Client: Which surface of the target does this antibody Fv cover?

The target, a carrier domain-containing protein from Gammaproteobacteria: MSNETKLMEIIAEILEVDIGELTFNTELNEDLWDSLAVVTFISEVDSNFEKIISPAEVSAAKTVADLLSLVK

The starting Fv: VH: EVQLVQSGAEVKKPGASVKVSCKASGYTFTSYNMHWVRQAPGQGLEWIGGILPRYGLTIYRRKFQGRVTMTADTSTSTVYMELSSLRSEDTAVYYCARWRKYHFDYWGQGTLVTVSS VL: DVQVTQSPSSLSASVGDRVTITCRSSQSLSPKRRIISLSWYLHKPGKAPQLLIYEASTRASGVPDRFSGSGSGTDFTLTISSLQPEDFATYYCMQSHGLLSTFGQGTKVEIK

Predicted structure:
């Protein structure tokens, strides 16, 4: 499984949507991308990719593509 | 070899605060999240919240939001949980537990907090 | 909020019995998920809880093979194939959604 595919699965699980509904352009509004989502994403990235990412940048992300770029 | 050692029992009055510590050893402290779970007498296990020690980021169950604060000291590999505005129903054994991918693999020995007049 | 309900609340059994405990989640935990976030714990008075099963069916290190977990979707089962004296305890399932965790109410397994 590619890192991108695994990351998309993590995002879909956090947002509680089917991965087939998720696109790079999917917007992260405040109802979906709340503090729980942000902290969960940081935890998942740390455990799955052993990568330290900026909480401020994760919180400021506007789209799924923004999240993908933080982990690359 | 992984060990989570908690501070000793506490007796508190209603309205006070309590701070319980959990010292970790045997692993890289900042690589795992630490959560807190309690059990009141005659009740089941109740999740309270967790902390990401690397970041100091926390997540709390809504019921405890505003009354609980979790902190981590990476220099001593210790997590703290402080619960304020204590009530008799907060009497419980409080456990720290190490998080690993949607489960708790290691647990502290528990800390009894008794809230009585 | 996710709800997790265990059945039964208590049971009486003898050494050697096969014991089955069920756990029902209000939200589906499989098979569309990357990780099935359902785990089982054993808890005895005065002791810390002990992990038995994670990801619905994977035994934790050091857990005897008489313990097995199964299930998918909303329904999960812990089975003890031949109950031993040390197995009299309270058992909890736990569902995680993100970092949020919810325990079932527990099942007390008592000696008959």
């Amino acid at each position: 499984m590619s890192n991108e595919t695994k990351l998309m699965e993590i995002i879909a699980e956090i947002l509680e949507v089917d991965i087939g509904e998720l696109t790079f352009n999917t917007e992260l509004n405040e109802d979906l991308w709340d503090s729980l989502a942000v902290v969960t994403f940081i935890s998942e990235v740390d455990s799955n990719f052993e990568k330290i990412i900026s909480p401020a940048e994760v919180s400021a992300a506007k789209t799924v593509a923004d999240l993908l770029s933080l982990v690359k | 070899e992984v060990q989570l050692v908690q501070s000793g029992a506490e007796v508190k009055k209603p309205g006070a605060s309590v701070k319980v510590s959990c010292k970790a050893s045997g692993y890289t402290f900042t690589s795992y999240n630490m959560h807190w779970v309690r059990q009141a007498p005659g009740q089941g296990l109740e999740w309270i919240g967790g902390i990401l020690p690397r970041y100091g980021l926390t997540i709390y169950r809504r019921k405890f939001q505003g009354r609980v604060t979790m902190t981590a000291d990476t220099s001593t590999s210790t997590v703290y949980m402080e619960l304020s505005s204590l009530r008799s129903e907060d009497t419980a054994v409080y456990y720290c537990a190490r998080w690993r991918k949607y489960h708790f693999d290691y647990w502290g020995q528990g800390t009894l907090v008794t809230v009585s007049s | 909020d996710v709800q997790v309900t265990q059945s039964p609340s208590s049971l009486s059994a003898s050494v050697g019995d096969r014991v089955t405990i069920t756990c029902r989640s209000s939200q589906s935990l499989s098979p569309k998920r990357r990780i099935i976030s359902l785990s089982w714990y054993l808890h005895k008075p005065g002791k810390a809880p002990q992990l038995l099963i994670y990801e619905a069916s994977t035994r934790a290190s050091g857990v005897p093979d008489r313990f097995s977990g199964s299930g998918s979707g909303t329904d999960f089962t812990l089975t003890i194939s031949s109950l031993q004296p040390e197995d009299f305890a309270t058992y909890y399932c736990m569902q995680s959604h993100g970092l949020l965790s919810t325990f079932g109410q527990g099942t007390k397994v008592e000696i008959k």

Consultant: A mostly helical one. VH lies largely over a hydrophobic stretch around target Val39, Ile42, Ile52 and Pro55, while VL reaches the acidic target residues Glu13, Glu16 and Glu44. Binder residues carry VH or VL labels and are numbered sequentially along each chain. All structures and binding changes here are computed predictions, not observations.

Client: What is predicted for leucine in place of VH Tyr55, tyrosine in place of VL Arg34, and asparagine in place of both VL His97 and Leu99?

Consultant: Complex formation is predicted to be strongly disfavoured. All four originals touch the target, with VL Arg34 forming salt bridges to target Glu13 and Glu44. The variant cannot be placed reliably, and no single mutation can be blamed.

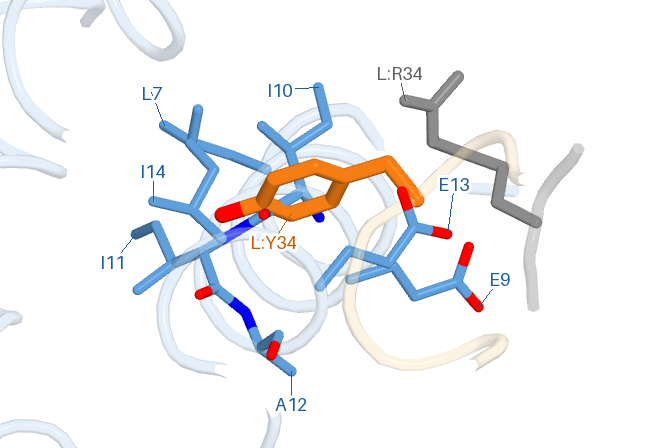
Tyrosine (orange) in place of VL Arg34 (gray), overlaid on the parent pose near target Ile10 and Glu13 (blue). Only one of the repeated predictions is pictured each time, with dashes for its possible hydrogen bonds; the text follows the consensus of the predictions, so the two can differ.

Client: Phenylalanine in place of VH Arg54 would impair recognition. True?

Consultant: True, recognition is predicted to suffer. The arginine pairs with target Asp46 and rests against Ile52. Phenylalanine cannot form that salt bridge, which may matter, but its placement is uncertain.

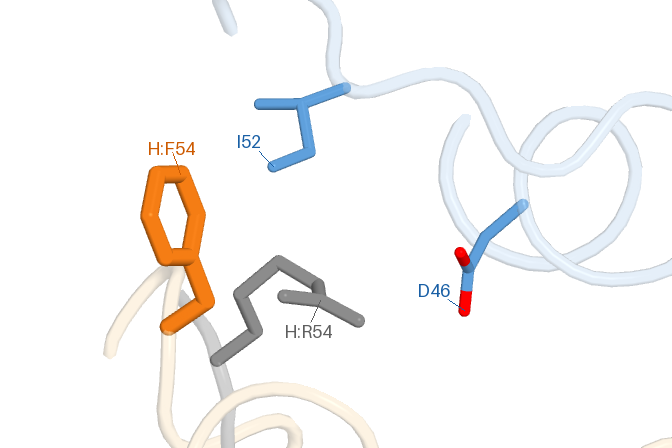
Phenylalanine in place of VH Arg54, with target Asp46 and Ile52.

Client: How does tryptophan in place of VH Tyr55 change binding?

Consultant: It erodes predicted binding. Tyrosine nestles against target Ile42, Ile52 and Pro55 and hydrogen-bonds to the Ile53 backbone. Tryptophan keeps only Pro55, suggesting that a bulkier ring without the hydroxyl fits poorly.

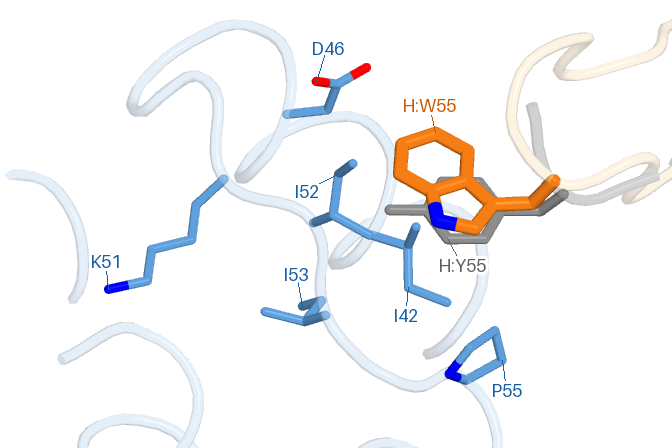
Tryptophan in place of VH Tyr55, with target Ile42, Ile52, Ile53 and Pro55.

Client: How does lysine in place of VL Arg34 fare against the parent sequence, our best so far?

Consultant: It is predicted to fare far worse. Besides its salt bridges, the arginine touches target Ile10, while the lysine variant has no dependable pose. Positive charge alone seems insufficient here.

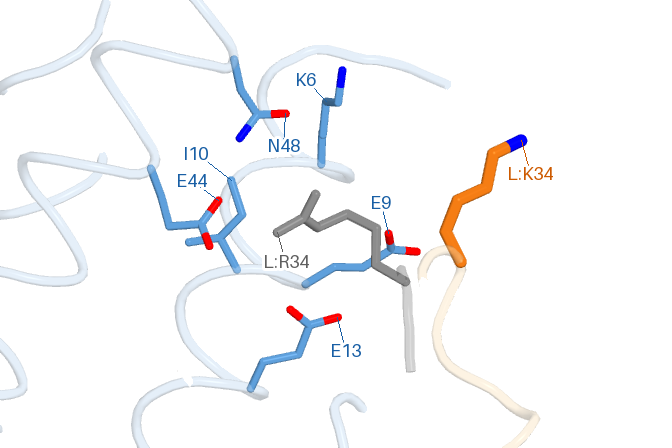
Lysine in place of VL Arg34, overlaid on the parent pose near target Ile10, Glu13 and Glu44.

Client: What does arginine in place of VL Leu29 do to complex formation?

Consultant: Complex formation is predicted to be favoured. This CDR-L1 leucine has no lasting contact, whereas arginine forms a salt bridge with target Glu16, the likely source of the gain. VL Arg33 also settles against that glutamate, while VL Arg34 leaves target Ile10. The mutation joins the parent sequence.

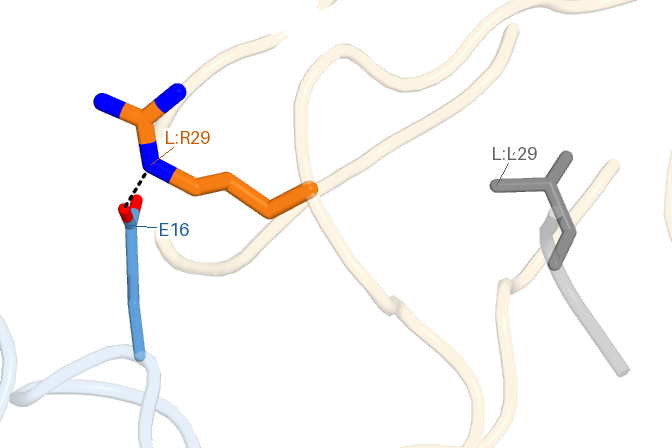
Arginine in place of VL Leu29 near target Glu16, with the old binder overlaid on the new pose.

Client: Serine in place of VL Arg33 would impair recognition. True?

Consultant: Not true; predicted recognition stays about steady. Arginine lies against target Glu16, and serine only grazes Glu13, so that packing seems to add little in this pose. The parent sequence keeps arginine.

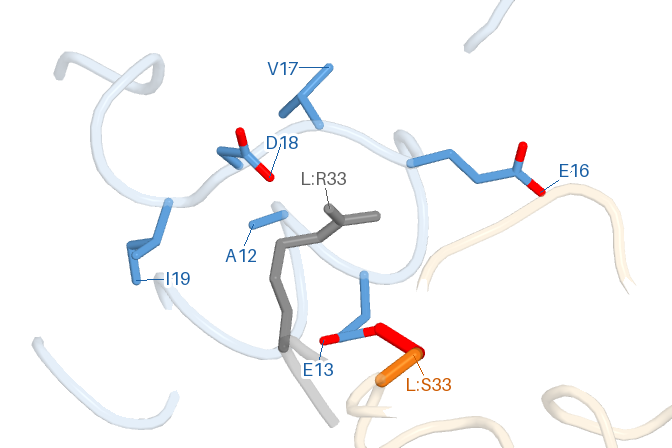
Serine in place of VL Arg33, with target Glu13 and Glu16.

Client: How does binding change with tryptophan in place of VH Arg54, asparagine in place of both VL Arg34 and Gly98, and serine in place of VL Leu99?

Consultant: Predicted binding erodes sharply. VL Arg34 and Gly98 only brush the target in this parent sequence, but VH Arg54 pairs with target Asp46, and VL Leu99 covers target Val39, Thr40 and Ser43. Those losses may matter, but this step gives no trustworthy pose and isolates nothing.

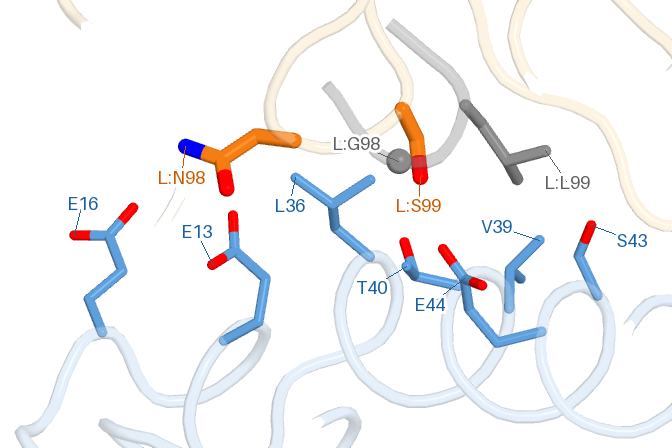
Serine in place of VL Leu99 and asparagine in place of VL Gly98, overlaid on the parent pose near target Val39, Thr40 and Ser43.

Client: How does arginine in place of VL Gly98 fare?

Consultant: It fares better in the prediction and is carried forward. Glycine scarcely reaches the target. Arginine extends from CDR-L3 along target Ile14, Leu36 and Thr40 and forms salt bridges with Glu16 and Asp34, so both length and charge plausibly help. Elsewhere, VH Arg100 gains target Ser47, and VL Arg33 releases target Glu16.

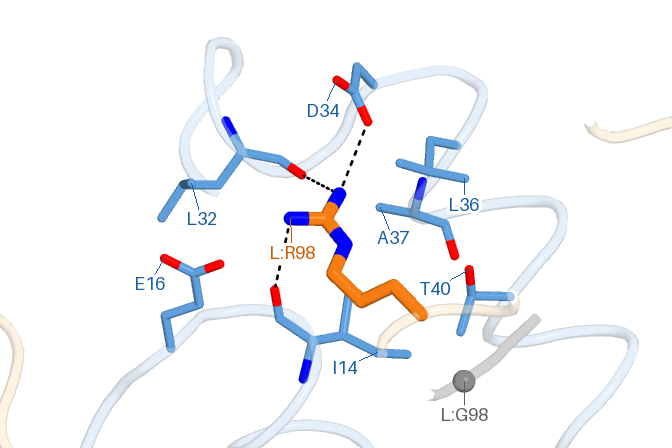
Arginine in place of VL Gly98, with target Ile14, Glu16, Asp34 and Thr40.

Client: What is predicted for glutamine in place of VH Asn33, histidine in place of VH Arg54, leucine in place of VH Trp99 and tyrosine in place of VL His97?

Consultant: Complex formation is predicted to be favoured, and all four are kept. VH Gln33 preserves a hydrogen bond to target Ser43. VH His54 retains target Ile52 but loses the Asp46 salt bridge, and VH Leu99 gives up only faint contacts. VL Tyr97 hydrogen-bonds to target Glu16, where histidine bonds to Glu13. The pose shifts too, bringing VH Tyr102 to target Asn48 and VL Arg29 to target Val17 and Asp18. No one mutation can take the credit.

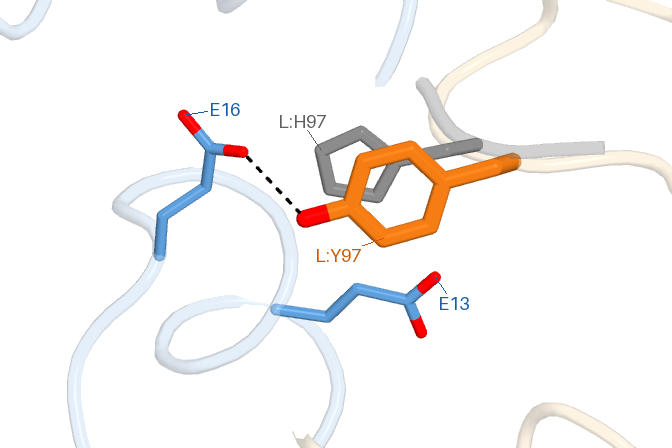
Tyrosine in place of VL His97, with target Glu13 and Glu16.

Client: Serine in place of VL Lys32 would impair recognition. True?

Consultant: Not true; recognition is predicted to improve, and serine enters the parent sequence. Lysine skims target Met1 and Glu9, and serine just skims Glu9. The contacts do not explain this gain.

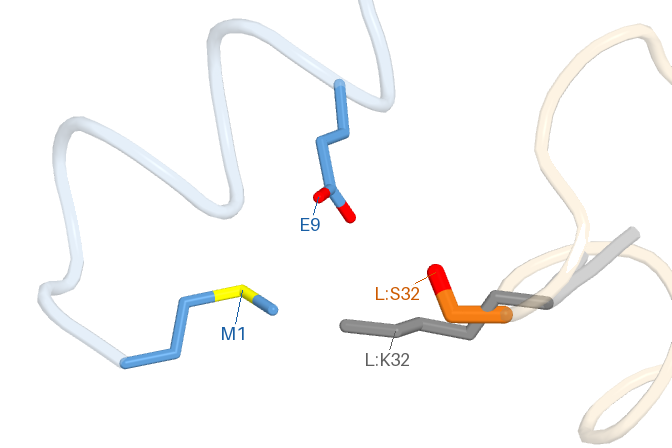
Serine in place of VL Lys32, with target Met1 and Glu9.

Client: How does asparagine in place of VL Arg33 change binding?

Consultant: It greatly erodes predicted binding. By this step, the arginine forms salt bridges with target Glu13 and Glu44. Asparagine hydrogen-bonds to Glu13 but offers no charge. The arginine's new role probably explains why a position that tolerates serine earlier is now sensitive.

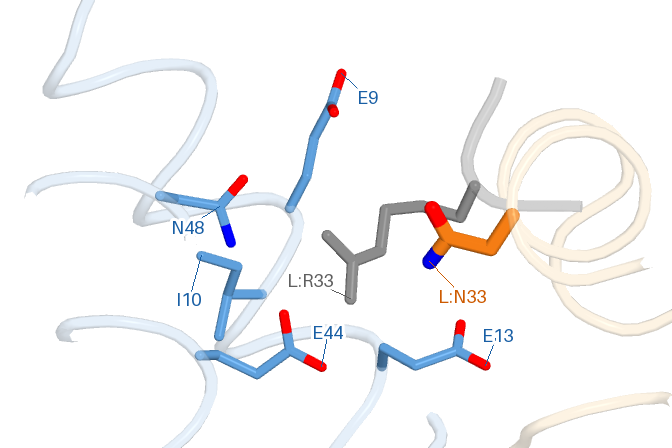
Asparagine in place of VL Arg33, with target Glu13 and Glu44.

Client: How does alanine in place of VL Arg98 fare?

Consultant: Far worse, by prediction. Arginine now lies along target Glu13, Ile14 and Glu16, bonding to the Ile14 backbone and pairing with Glu16. Alanine, presumably too short and uncharged, touches only Thr40. The pose moves, and VL Arg29 loses contacts as well.

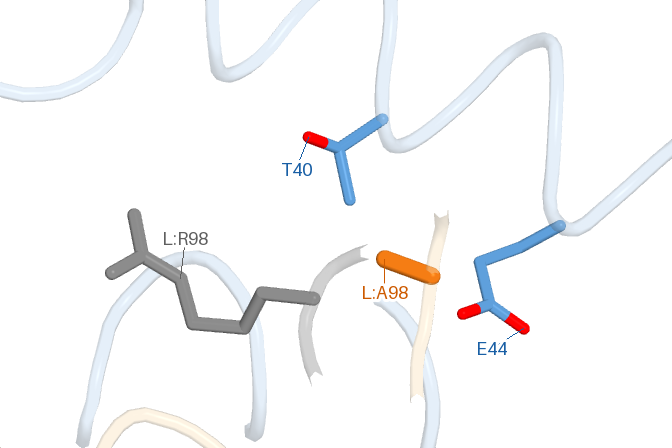
Alanine in place of VL Arg98 near target Thr40 and Glu44, with the old binder overlaid on the new pose.

Client: What does asparagine in place of VH Tyr55 do to complex formation?

Consultant: Complex formation is predicted to be strongly disfavoured. The ring's hydrophobic contacts and the bond to target Ile53 disappear, and in a shifted pose asparagine merely brushes target Ser35. A small polar group apparently cannot fill the tyrosine's space.

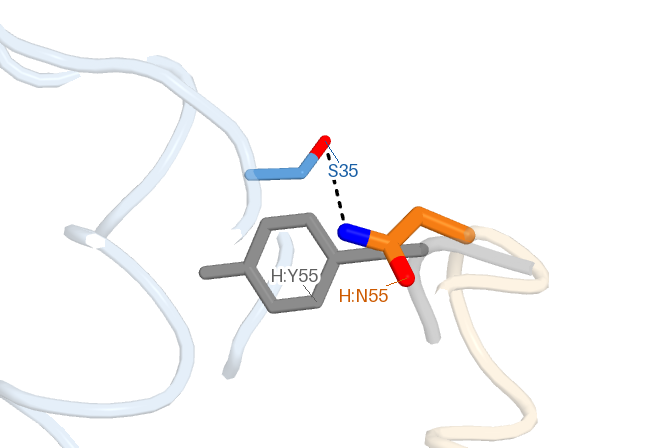
Asparagine in place of VH Tyr55 near target Ser35, with the old binder overlaid on the new pose.

Client: Asparagine in place of VH Tyr102 would impair recognition. True?

Consultant: True, predicted recognition is severely impaired. This CDR-H3 tyrosine leans on target Glu44 and hydrogen-bonds to it and Asn48. Asparagine holds no stable contact, probably for lack of reach, and VL Arg33 loses its salt bridge to target Glu13.

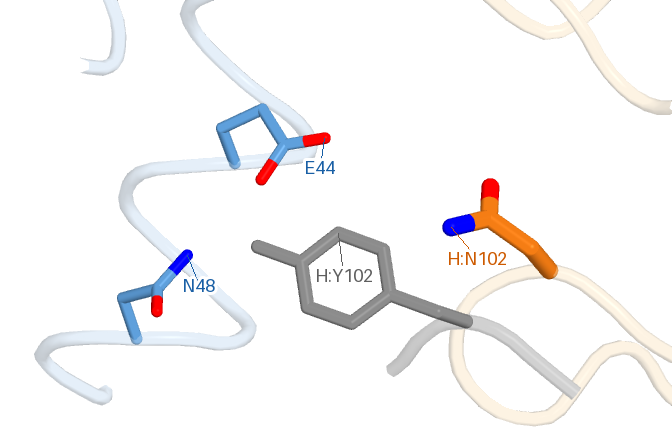
Asparagine in place of VH Tyr102, with target Glu44 and Asn48.

Client: How does binding change with isoleucine in place of VH Leu57, threonine in place of VL Ser32, tyrosine in place of VL Arg98 and serine in place of VL Leu99?

Consultant: Predicted binding falls steeply. Both leucines rest on target Val39 in the parent sequence, and the arginine pairs with target Glu16. Removing charge and hydrophobic bulk could be responsible, but no reliable pose emerges, and the effects are entangled.

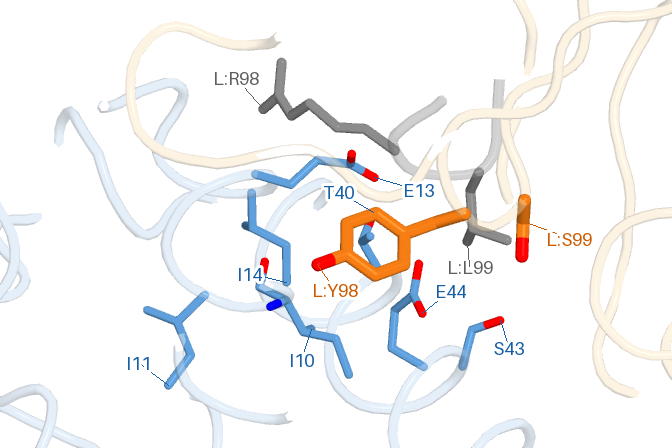
Tyrosine in place of VL Arg98 and serine in place of VL Leu99, overlaid on the parent pose near target Ile14, Thr40 and Ser43.

Client: How does phenylalanine in place of VL Arg33 fare?

Consultant: It is expected to fare far worse. The ring still touches target Glu13, but the salt bridges to Glu13 and Glu44 are gone. As with asparagine, contact without charge appears inadequate.

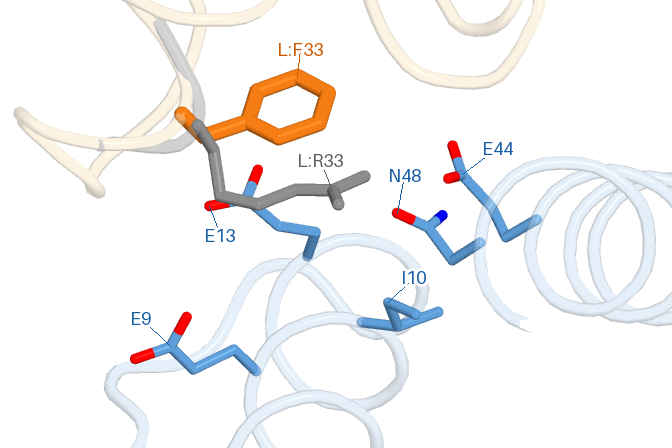
Phenylalanine in place of VL Arg33, with target Glu13 and Glu44.

Client: What is predicted for tyrosine in place of VL Arg98 on its own?

Consultant: Complex formation is predicted to be strongly disfavoured. The binder shifts, and tyrosine lies against target Glu13 and Glu44, without the Glu16 salt bridge or the Ile14 backbone bond. Taken with alanine, this suggests that bulk cannot replace arginine's polar interactions.

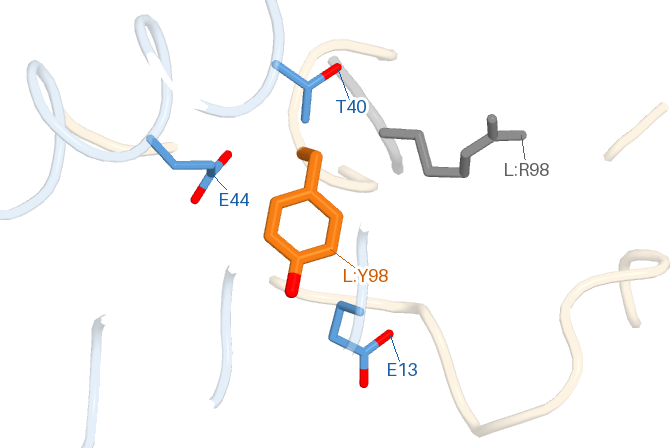
Tyrosine in place of VL Arg98 near target Glu13 and Glu44, with the old binder overlaid on the new pose.

Client: Tyrosine in place of VH Lys101 would impair recognition. True?

Consultant: True, the predicted loss is large. Tyrosine presses on target Ser47, which lysine hardly reaches, but VH Tyr102 loses target Asn48, and VL Arg29 loses target Val17 and its bond to the Glu16 backbone. These losses, and perhaps the missing charge, seem to outweigh the new contact.

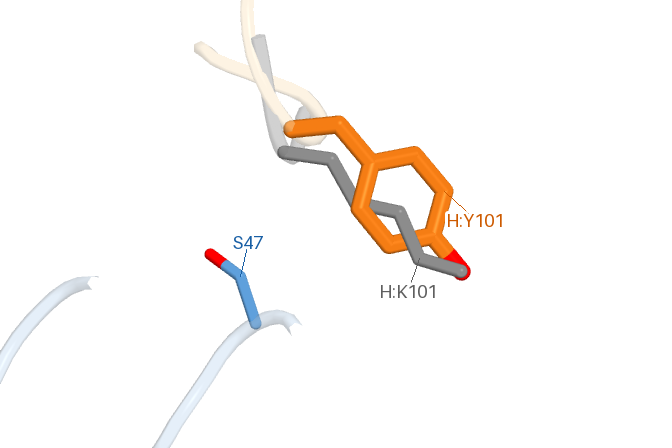
Tyrosine in place of VH Lys101, with target Ser47.

Client: Which design comes out best overall?

Consultant: The one carrying VH Gln33, His54 and Leu99 with VL Arg29, Ser32, Tyr97 and Arg98. It is predicted to bind far better than the start, with a confidently modelled interface.

Its sequence: VH: EVQLVQSGAEVKKPGASVKVSCKASGYTFTSYQMHWVRQAPGQGLEWIGGILPHYGLTIYRRKFQGRVTMTADTSTSTVYMELSSLRSEDTAVYYCARLRKYHFDYWGQGTLVTVSS VL: DVQVTQSPSSLSASVGDRVTITCRSSQSRSPSRRIISLSWYLHKPGKAPQLLIYEASTRASGVPDRFSGSGSGTDFTLTISSLQPEDFATYYCMQSYRLLSTFGQGTKVEIK

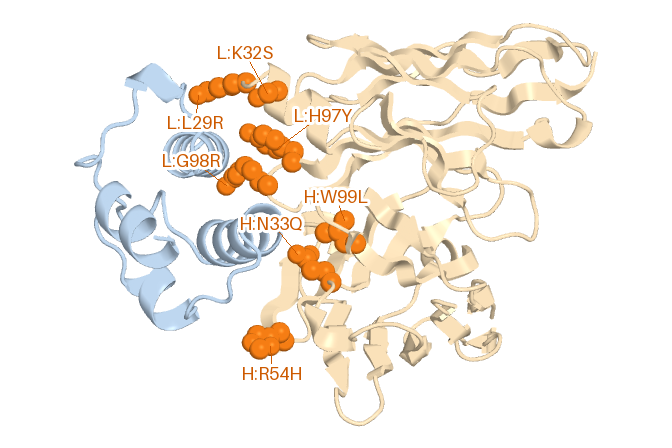
The final complex, with the target pale blue, the binder pale orange and side chains that differ from the start as orange spheres.

Client: So what does this target want from a binder?

Consultant: The predictions favour arginines at VL 29, 33 and 98, facing the acidic patch of target Glu13, Glu16 and Glu44. They favour tyrosine at VH 55, combining hydrophobic packing with a bond to the target backbone, and at VH 102, reaching target Glu44 and Asn48. Serine is preferred to lysine at VL 32, for unclear reasons. VH Leu52, Leu57 and Ile59 and VL Leu99 cover the area around target Leu36 and Val39, while VH Gln33 and VL Tyr97 supply hydrogen bonds, though none of these is tested alone.

The predictions argue against neutral replacements for those arginines, shrinking either key tyrosine, tryptophan at VH 55 and tyrosine at VH 101. They also favour judging each position in the current pose, since a dispensable side chain can become important as its neighbours change.